# Shaping a nanobody against Treponema purine nucleoside phosphorylase

A tyrosine on a strand near the N-terminus of Treponema purine nucleoside phosphorylase offers a binder two things: an aromatic ring to lean on and a backbone to pair with. The starting nanobody meets both with its CDR3 loop. All structures and binding outcomes here are computed, with none measured experimentally.

Target: MKSGSVLYGQFTENNDSPVWGMTLRNAGSMRFRWNEVNENRQSFLSELCGRDRKIAQVELYHSKEVVFVNEASECDGIKADGILTSNRSIIPVVTVADCMPIYMYDPVSGVAGMLHSGWKGTGIVENALSLAAEKCGSKPENFRIVLGPHIHDCCYNVDEQRASYFADNFTPDCIKIISPGQYALSLAAANIAVLKRCGVPDRNICIRPECTCCNDKFGSFRRETAPFASLPPEEKAGKFTVQAAFIKF

Starting nanobody: QVQLVESGGGSVQAGGSLRLSCAASGSRFFLALMAWFRQAPGKGREGVAVIVKGTSYADAVKGRFTISQDNAKNTLYLQMNSLKPEDTAMYYCAANDYWYDGTDPFSESLYDYWGQGTQVTVSS

Co-folded model of the target and the binder:
């Protein structure tokens, strides 16, 4: 690993607590598709897991779908936007570039969850909490939640249609008017509204302050593709740096 | 608003022991990175011991000093045994609620929160 290429934090003060992690822009792109080869990602993940752990990974498609796995191979070929596990030998990994990585850990049940949440995936935390309850008897009040680095409302401007969708479906508090037809959207405020409705206490939610668009230590779809605004979305894939977000026991 | 307060410093003869404490308060986030630094008279501040998912020690103190923490009391400790006159310094507690992998954990720039220090004096 390059020096200073991964940001880490911890869920609890216990030595048994997993760490949450996110690669930075200088780690290179962590882009993942089942039918693509990314040698930079492969090298990083090999070093991350070493001999004793396995990588659980899914190809994201901006859904609210979450899978629960006991073994890493249960993710083979799967498209989803979140991974839950209680297996301490598994490192669940998702990718982000401005979208929010949501890190979940319940020290009571031992369940960890690695989620990807963009605007389409806002509310994925509800599906994750429901699945953890179903599979492990987990209770929302025991989960610790980290909302990782993402595009904050200082940089995330949306049109009236998207602003109305968020205000109506989550909370008016996630939207600020910038100018006629232009609105600032807080993905964090929207996801916190969902978490609170599900019974996660406010004291258990930590928000990372880093805006990935403002802070160039991070890869950013919005910042890095701005010079290529005329290109179709599919042609922008190589124009920005994707980060890996993960939980490691 | 995070406050780190060191205690346990004092004077001791060479070969003696001291236990430093650092009480942390006011943090809204878990302080996952904690360390002891020291500054001898006329010298720069240098790292002594770090705790973050494990422990690291400066070569000069390996085998003599032990860093530990009591998470229930938000307290960091430095047990200093077999003290030498060259251990004479102001000892500082430092902390942060995140870290970057692969960086030198003794780099002062990794630490946002610092205590005022406690003096350790070792006489020959």
């Amino acid at each position: 690993m390059k020096s200073g290429s991964v940001l880490y934090g911890q869920f609890t003060e216990n030595n048994d607590s997993p760490v949450w992690g996110m690669t930075l822009r200088n780690a290179g792109s962590m882009r993942f598709r089942w039918n693509e080869v990314n040698e930079n990602r492969q090298s990083f993940l090999s070093e991350l897991c070493g001999r004793d752990r396995k990588i659980a990974q899914v190809e994201l498609y901006h859904s609210k779908e979450v899978v629960f796995v006991n073994e890493a191979s249960e993710c083979d070929g799967i498209k989803a936007d979140g991974i839950l596990t209680s297996n301490r030998s598994i490192i669940p990994v998702v990718t982000v570039a401005d979208c929010m990585p949501i890190y979940m850990y319940d020290p009571v049940s031992g369940v960890a969850g690695m989620l990807h949440s963009g605007w389409k995936g806002t509310g994925i935390v509800e599906n994750a909490l429901s699945l953890a309850a179903e599979k492990c008897g987990s209770k929302p009040e025991n989960f610790r939640i980290v909302l990782g680095p993402h595009i904050h409302d200082c940089c995330y401007n949306v049109d009236e249609q998207r602003a109305s969708y968020f205000a109506d479906n989550f909370t008016p508090d996630c939207i600020k008017i910038i100018s006629p037809g232009q609105y600032a959207l807080s993905l964090a405020a929207a996801n916190i509204a969902v978490l609170k409705r599900c019974g996660v206490p406010d004291r258990n939610i930590c928000i990372r302050p880093e805006c990935t668009c403002c802070n160039d230590k991070f890869g950013s779809f919005r910042r890095e593709t701005a010079p290529f605004a005329s290109l179709p979305p599919e042609e922008k894939a190589g124009k920005f740096t994707v980060q890996a977000a993960f939980i490691k026991f | 608003q995070v406050q780190l307060v060191e205690s346990g410093g004092g004077s001791v003869q060479a070969g003696g022991s001291l236990r430093l404490s650092c009480a942390a308060s006011g943090s809204r986030f878990f302080l996952a990175l904690m360390a002891w630094f020291r500054q001898a008279p006329g010298k720069g501040r240098e790292g002594v011991a770090v705790i973050v998912k494990g422990t690291s020690y400066a070569d000069a103190v390996k085998g003599r000093f032990t860093i530990s923490q009591d998470n229930a009391k938000n307290t960091l400790y430095l047990q200093m045994n077999s003290l030498k006159p060259e251990d004479t310094a102001m000892y500082y507690c430092a902390a942060n609620d995140y870290w970057y992998d692969g960086t030198d954990p003794f780099s002062e720039s990794l630490y946002d929160y610092w205590g005022q220090g406690t003096q350790v004096t070792v006489s020959s």

Numbering runs sequentially along each chain, without an antibody scheme. Substitutions are always in the nanobody, and each design is compared with the working design, the best so far.

## Design 1

Q: Phe29 touches target Cys206, while Tyr98 lies against target Leu7 and Arg208. What follows from Phe29 to Leu with Tyr98 to Asn?

A: The pair is predicted to impair binding and is dropped. Leu29 only grazes target Glu13, Asn98 keeps the tyrosine's partners, and nanobody Ala32 gains contact with target Gln10. Losing either ring may leave less surface buried.

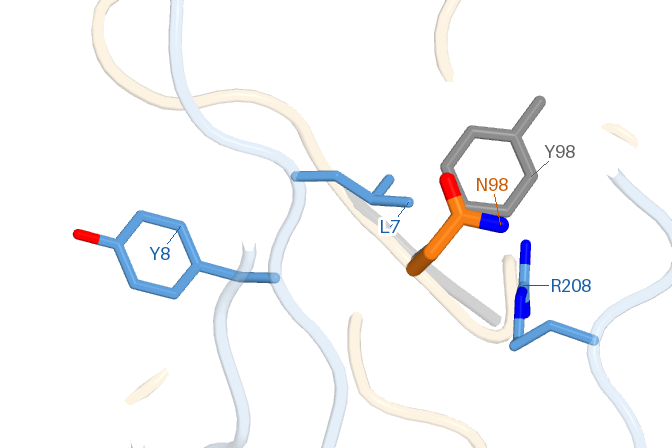
Tyr98 to Asn beside target Leu7, Tyr8 and Arg208, with the old side chain gray, the new one orange and target residues blue. Only one of the repeated predictions is pictured each time, with dashes for its possible hydrogen bonds; the description keeps to bonds found in a majority of the models.

## Design 2

Q: In CDR3, Asp101 pairs its backbone with target Gly4 and Val6 and touches Tyr8. How does Asp101 to Ser fare?

A: It is predicted to improve binding and becomes the working design. Ser101 keeps those contacts, rests against target Val6 and adds hydrogen bonds to the Ser5 and Val6 backbone. Nanobody Ala32 and Lys53 also meet target Gln10. A hydroxyl can donate to backbone carbonyls, which may explain its advantage over a carboxylate.

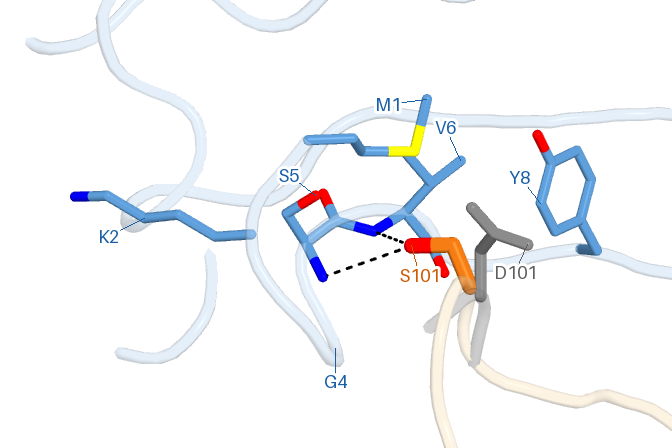
Asp101 to Ser beside target Gly4, Ser5, Val6 and Tyr8.

## Design 3

Q: In CDR1, Phe29 meets target Cys206, and Phe30 covers target Gln10, Thr12 and Glu13. What do Phe29 to His and Phe30 to Pro do?

A: Together they are predicted to improve binding, and both are kept. His29 stays on Cys206, while Pro30 adds target Phe11 to the earlier contacts. Proline may steady the loop, although the two contributions cannot be separated.

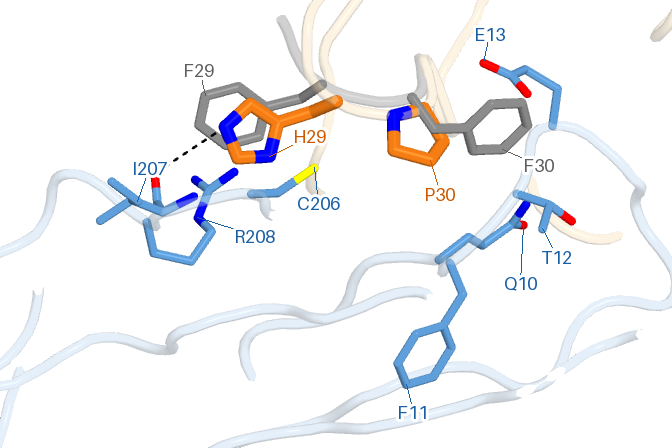
Phe30 to Pro and Phe29 to His with target Gln10 through Glu13 and Cys206 through Arg208.

## Design 4

Q: Lys53 in CDR2 hydrogen-bonds to the backbone of target Asn15 and Ser17 and touches Val19. Ser101 bonds to target Gly4 through Val6. What comes of Lys53 to Arg with Ser101 to Asn?

A: Binding is predicted to improve, so both carry forward. Arg53 adds a hydrogen bond to target Gln10 and lies against Asn15. Asn101 reaches target Met1 and adds bonds to the Lys2 and Gly4 backbone. Either side chain, or both, may help by spreading its donors over more partners.

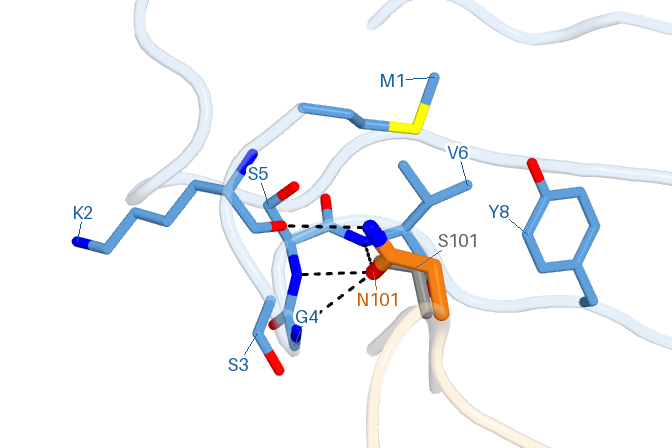
Ser101 to Asn alongside target Met1 through Val6 and Tyr8.

## Design 5

Q: Ala32 in CDR1 touches target Gln10, and Tyr98 meets target Leu7 and Arg208. Do Ala32 to Ser and Tyr98 to Phe change anything?

A: Predicted binding is about the same, and the working design stands. Both new residues keep the old partners, suggesting that serine fits at 32 and that the hydroxyl at 98 matters little.

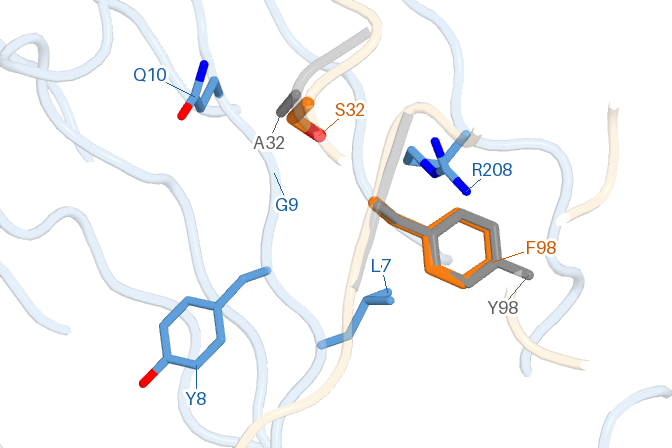
Tyr98 to Phe and Ala32 to Ser near target Leu7, Gln10 and Arg208.

## Design 6

Q: Asp97 in CDR3 forms a salt bridge with target Arg208, which Tyr98 also touches. How does Asp97 to Leu with Tyr98 to Phe fare?

A: This is predicted to impair binding greatly and is discarded. Phe98 holds its contacts, but Leu97 merely brushes target Gly9 and Arg208. Since design 5 tolerates Phe98, the lost salt bridge is the likelier cause.

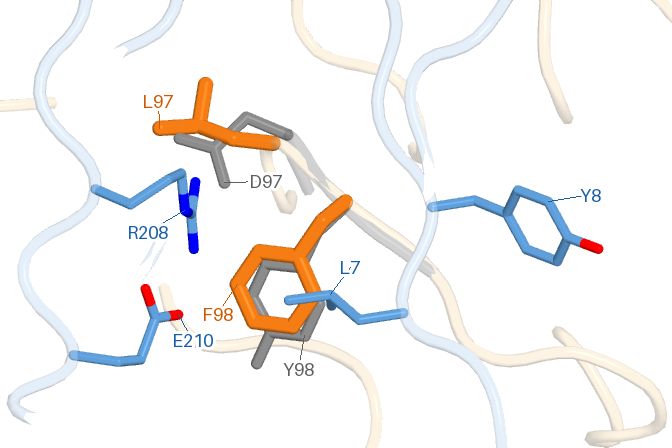
Tyr98 to Phe and Asp97 to Leu near target Leu7, Tyr8, Arg208 and Glu210.

## Design 7

Q: Pro30 sits against the target loop from Gln10 through Glu13. What is the effect of Pro30 to Thr?

A: Threonine is predicted to impair binding, so proline stays. Thr30 trades side-on contact with target Phe11 for a hydrogen bond to its backbone, and nanobody Arg53 no longer rests against target Asn15. Proline's shape and rigidity seem worth more than the added bond.

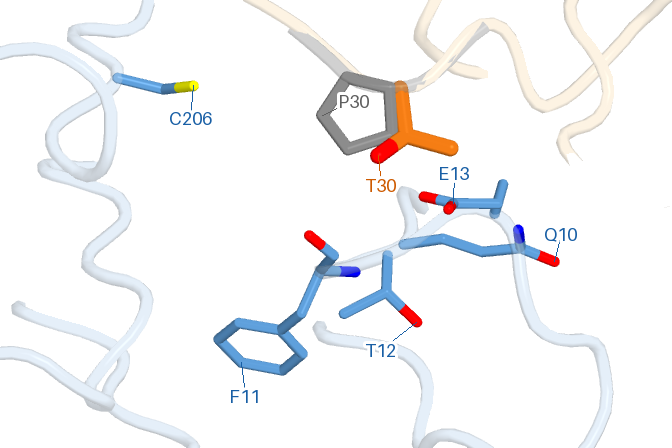
Pro30 to Thr beside target Gln10 through Glu13 and Cys206.

## Design 8

Q: Trp99 pairs backbones with target Tyr8 and covers it along with Gly9, Gln10 and Val19. Asn101 bonds along the target's N-terminal backbone. What about Trp99 to Tyr with Asn101 to Asp?

A: Predicted binding falls sharply, and neither is kept. Tyr99 retains only target Tyr8, Asp101 hydrogen-bonds only to target Val6, and nanobody Arg53 loses target Gln10 and Asn15. The smaller ring and the missing amide donor probably both cost something.

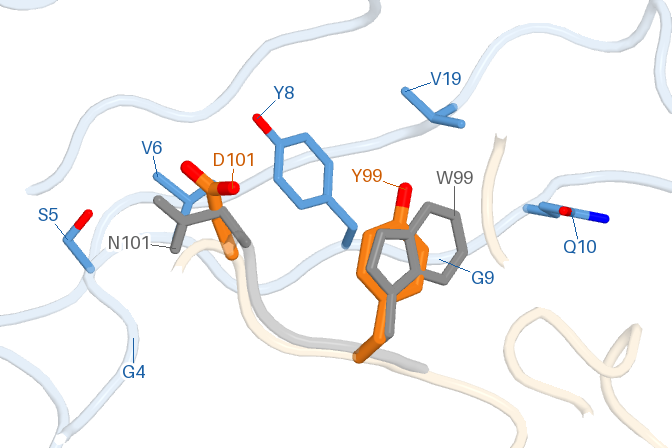
Asn101 to Asp and Trp99 to Tyr with target Gly4 through Val6, Tyr8 through Gln10 and Val19.

## Design 9

Q: Ala32 contacts target Gln10, and Tyr100 in CDR3 contacts target Leu7 and Leu24. Where do Ala32 to Pro and Tyr100 to Asp lead?

A: They are predicted to impair binding severely and are set aside. The complex is too uncertain for its contacts to be read. Proline might distort CDR1, or a charge might sit poorly beside two leucines.

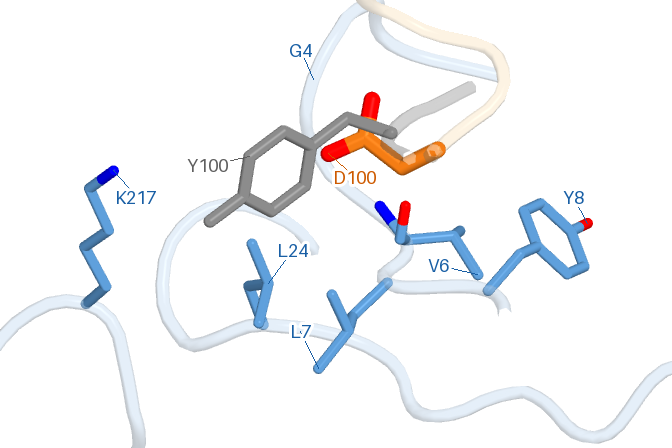
Tyr100 to Asp, overlaid on the working design's pose, near target Leu7, Leu24 and Lys217.

## Design 10

Q: Leu31 in CDR1 grazes target Glu13, and Ile51 in CDR2 grazes target Asn15. What happens with Leu31 to Ile and Ile51 to Ser?

A: The combination is predicted to impair binding and is not retained. Ile31 brushes target Gln10, while Ser51 has no consistent partner. Such faint contacts do not explain the result.

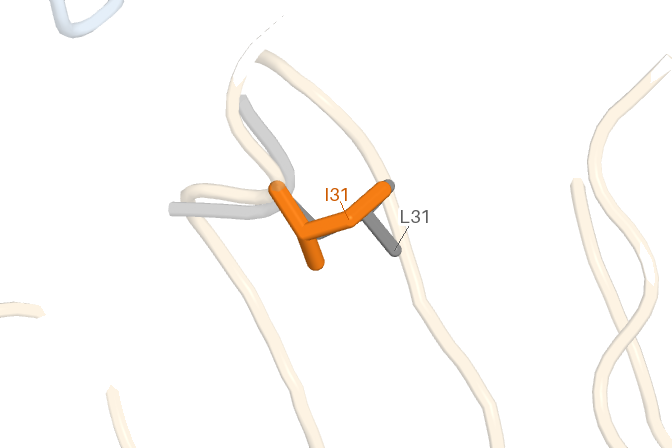
Leu31 to Ile, with no target residue near enough to draw.

## Design 11

Q: Ala32 touches only target Gln10. What does Ala32 to Tyr bring?

A: It is predicted to impair binding greatly, so alanine remains. Tyr32 reaches target Tyr8, Gly9, Gln10 and Val19, while nanobody Arg53 stops leaning on target Asn15. Nanobody Trp99 already covers the patch that Tyr32 enters, so the added contacts may reflect crowding.

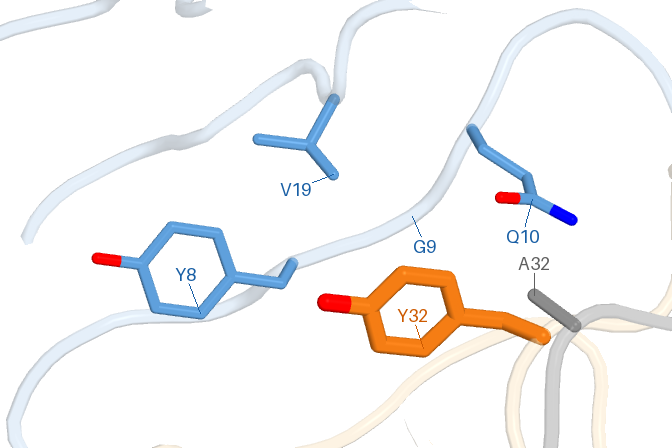
Ala32 to Tyr among target Tyr8, Gly9, Gln10 and Val19.

## Design 12

Q: Asp97 pairs its charge with target Arg208, and Tyr98 touches that arginine and target Leu7. How do Asp97 to Thr and Tyr98 to His perform?

A: A large loss of binding is predicted, and both are dropped. No reliable arrangement of the complex emerges. Removing the negative charge is a plausible cause, as in design 6, though histidine may contribute.

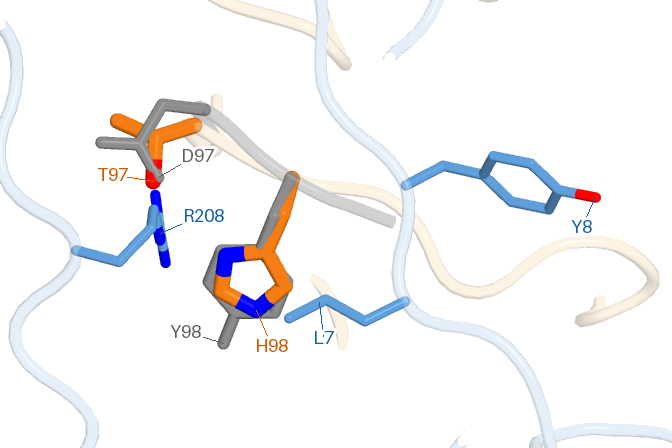
Tyr98 to His and Asp97 to Thr, overlaid on the working design's pose, near target Leu7, Tyr8 and Arg208.

## Design 13

Q: With Ala32 against target Gln10 and Tyr98 against target Leu7 and Arg208, what follows from Ala32 to Pro and Tyr98 to Glu?

A: The pair is predicted to impair binding severely and is discarded. The nanobody cannot be placed with confidence. Pro32 is a suspect because design 9 shares it, but each design also replaces a contacting ring with an acid.

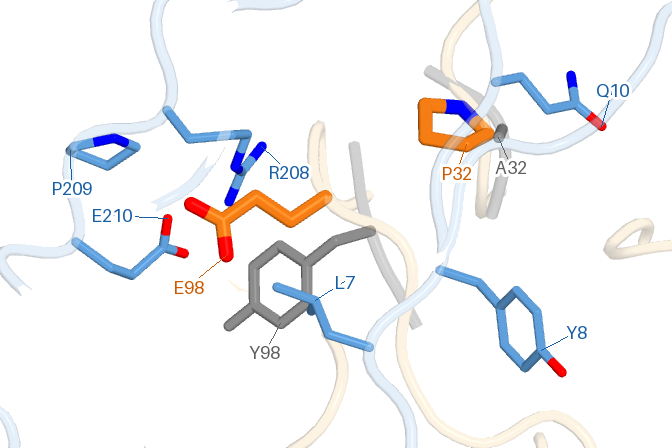
Tyr98 to Glu and Ala32 to Pro, overlaid on the working design's pose, near target Leu7, Gln10 and Arg208.

## Design 14

Q: Arg28 in CDR1 forms a salt bridge with target Asp202 and bonds to the Asp202 and Ile205 backbone. Pro30 covers target Gln10 through Glu13. What do Arg28 to Ala and Pro30 to Glu do?

A: Predicted binding is much weaker, leaving the working design unchanged. Ala28 makes no lasting contact, and Glu30 leaves the loop for target Cys206. CDR1 appears to lose two footholds at once.

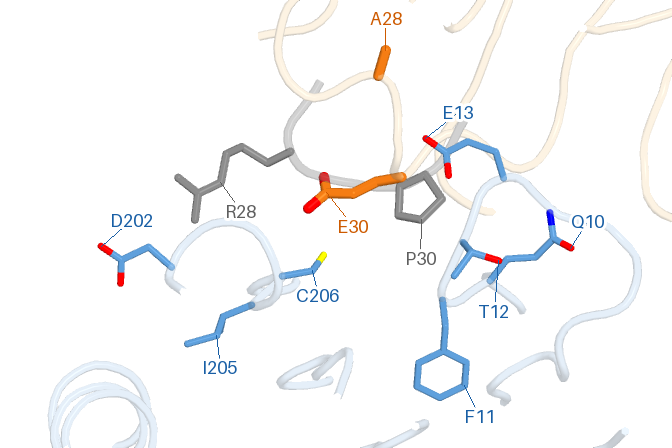
Pro30 to Glu and Arg28 to Ala with target Gln10 through Glu13, Asp202, Ile205 and Cys206.

## Design 15

Q: Arg28 bonds to target Asp202 and Ile205, and Arg53 to target Gln10, Asn15 and Ser17. How does Arg28 to His with Arg53 to Ser fare?

A: It is predicted to impair binding greatly, and both arginines stay. His28 only skims target Arg203 and Cys206, while Ser53 finds no stable contact. The shorter side chains probably cannot reach the former partners.

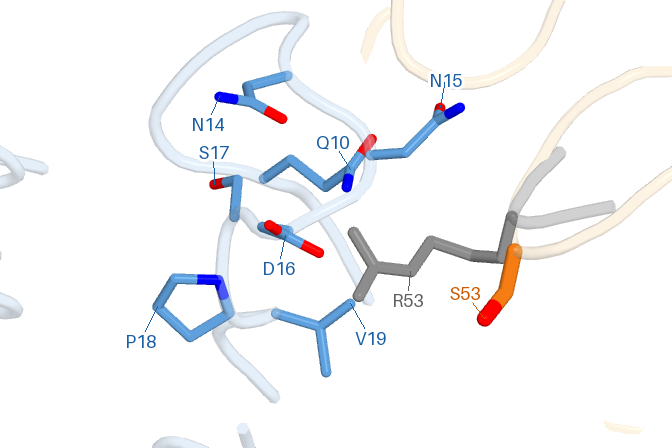
Arg53 to Ser near target Gln10, Asn15, Ser17 and Val19.

## Design 16

Q: Leu31 brushes target Glu13, while Arg53 engages target Gln10, Asn15, Ser17 and Val19. What comes of Leu31 to Phe and Arg53 to Val?

A: Binding is predicted to suffer heavily, so neither carries forward. Phe31 just reaches target Gln10, and Val53 just reaches target Val19. Valine's side chain cannot hydrogen-bond, a likely cost, although the bulkier Phe31 may also matter.

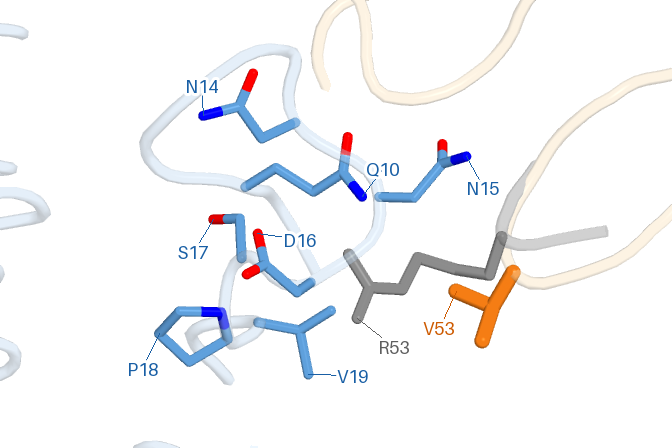
Arg53 to Val near target Gln10, Asn15, Ser17 and Val19.

## Design 17

Q: In CDR3, Tyr100 lies against target Leu7 and Leu24, while Pro105 has no consistent target contact. What is the effect of Tyr100 to Leu with Pro105 to Tyr?

A: They are predicted to improve binding, and both are kept. Leu100 touches target Gly4 and Leu7, and Tyr105 still lacks a regular partner. The contacts do not settle whether the gain comes from leucine's fit or from a change within the loop.

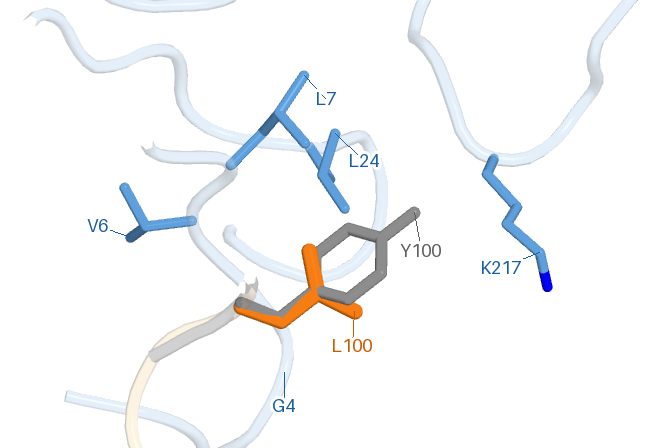
Tyr100 to Leu near target Gly4, Leu7 and Leu24.

## The final design

Design 17 is the best overall, with a confidently modelled interface and far better predicted binding than the start. It carries Phe29 to His, Phe30 to Pro, Lys53 to Arg, Tyr100 to Leu, Asp101 to Asn and Pro105 to Tyr.

Final nanobody: QVQLVESGGGSVQAGGSLRLSCAASGSRHPLALMAWFRQAPGKGREGVAVIVRGTSYADAVKGRFTISQDNAKNTLYLQMNSLKPEDTAMYYCAANDYWLNGTDYFSESLYDYWGQGTQVTVSS

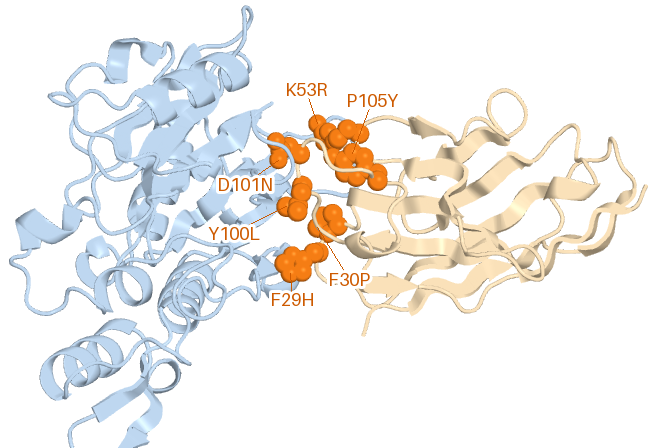
The whole final complex, with the target pale blue, the nanobody pale orange and side chains that differ from the start as orange spheres.

## What this target wants

The predictions favor a CDR3 that pairs with the target's N-terminal backbone. Nanobody position 101 suits a neutral hydrogen-bond donor, serine or asparagine, over aspartate. Nearby, the best design places Trp99 across target Tyr8 through Gln10 and Val19, an aromatic ring at 98 against target Leu7 and Arg208, and hydrophobic Leu100 beside target Leu7.

Around this core, the predictions favor matched charges and long polar side chains: nanobody Asp97 for target Arg208, nanobody Arg28 for target Asp202, and nanobody Arg53 for target Gln10 and the Asn15 and Ser17 backbone. CDR1 does best with proline at 30 and a small residue at 32, while its His29 ends up along target Cys206 through Arg208 and bonds to the Ile207 backbone.

Predicted binding is poorer in designs that put tyrosine or proline at 32, remove the charge at 97, shorten either arginine, or place acids at 30, 98, 100 or 101. Most of this evidence comes from paired substitutions, so the firmest predicted preferences are those tested alone: serine over aspartate at 101, proline over threonine at 30, and alanine over tyrosine at 32.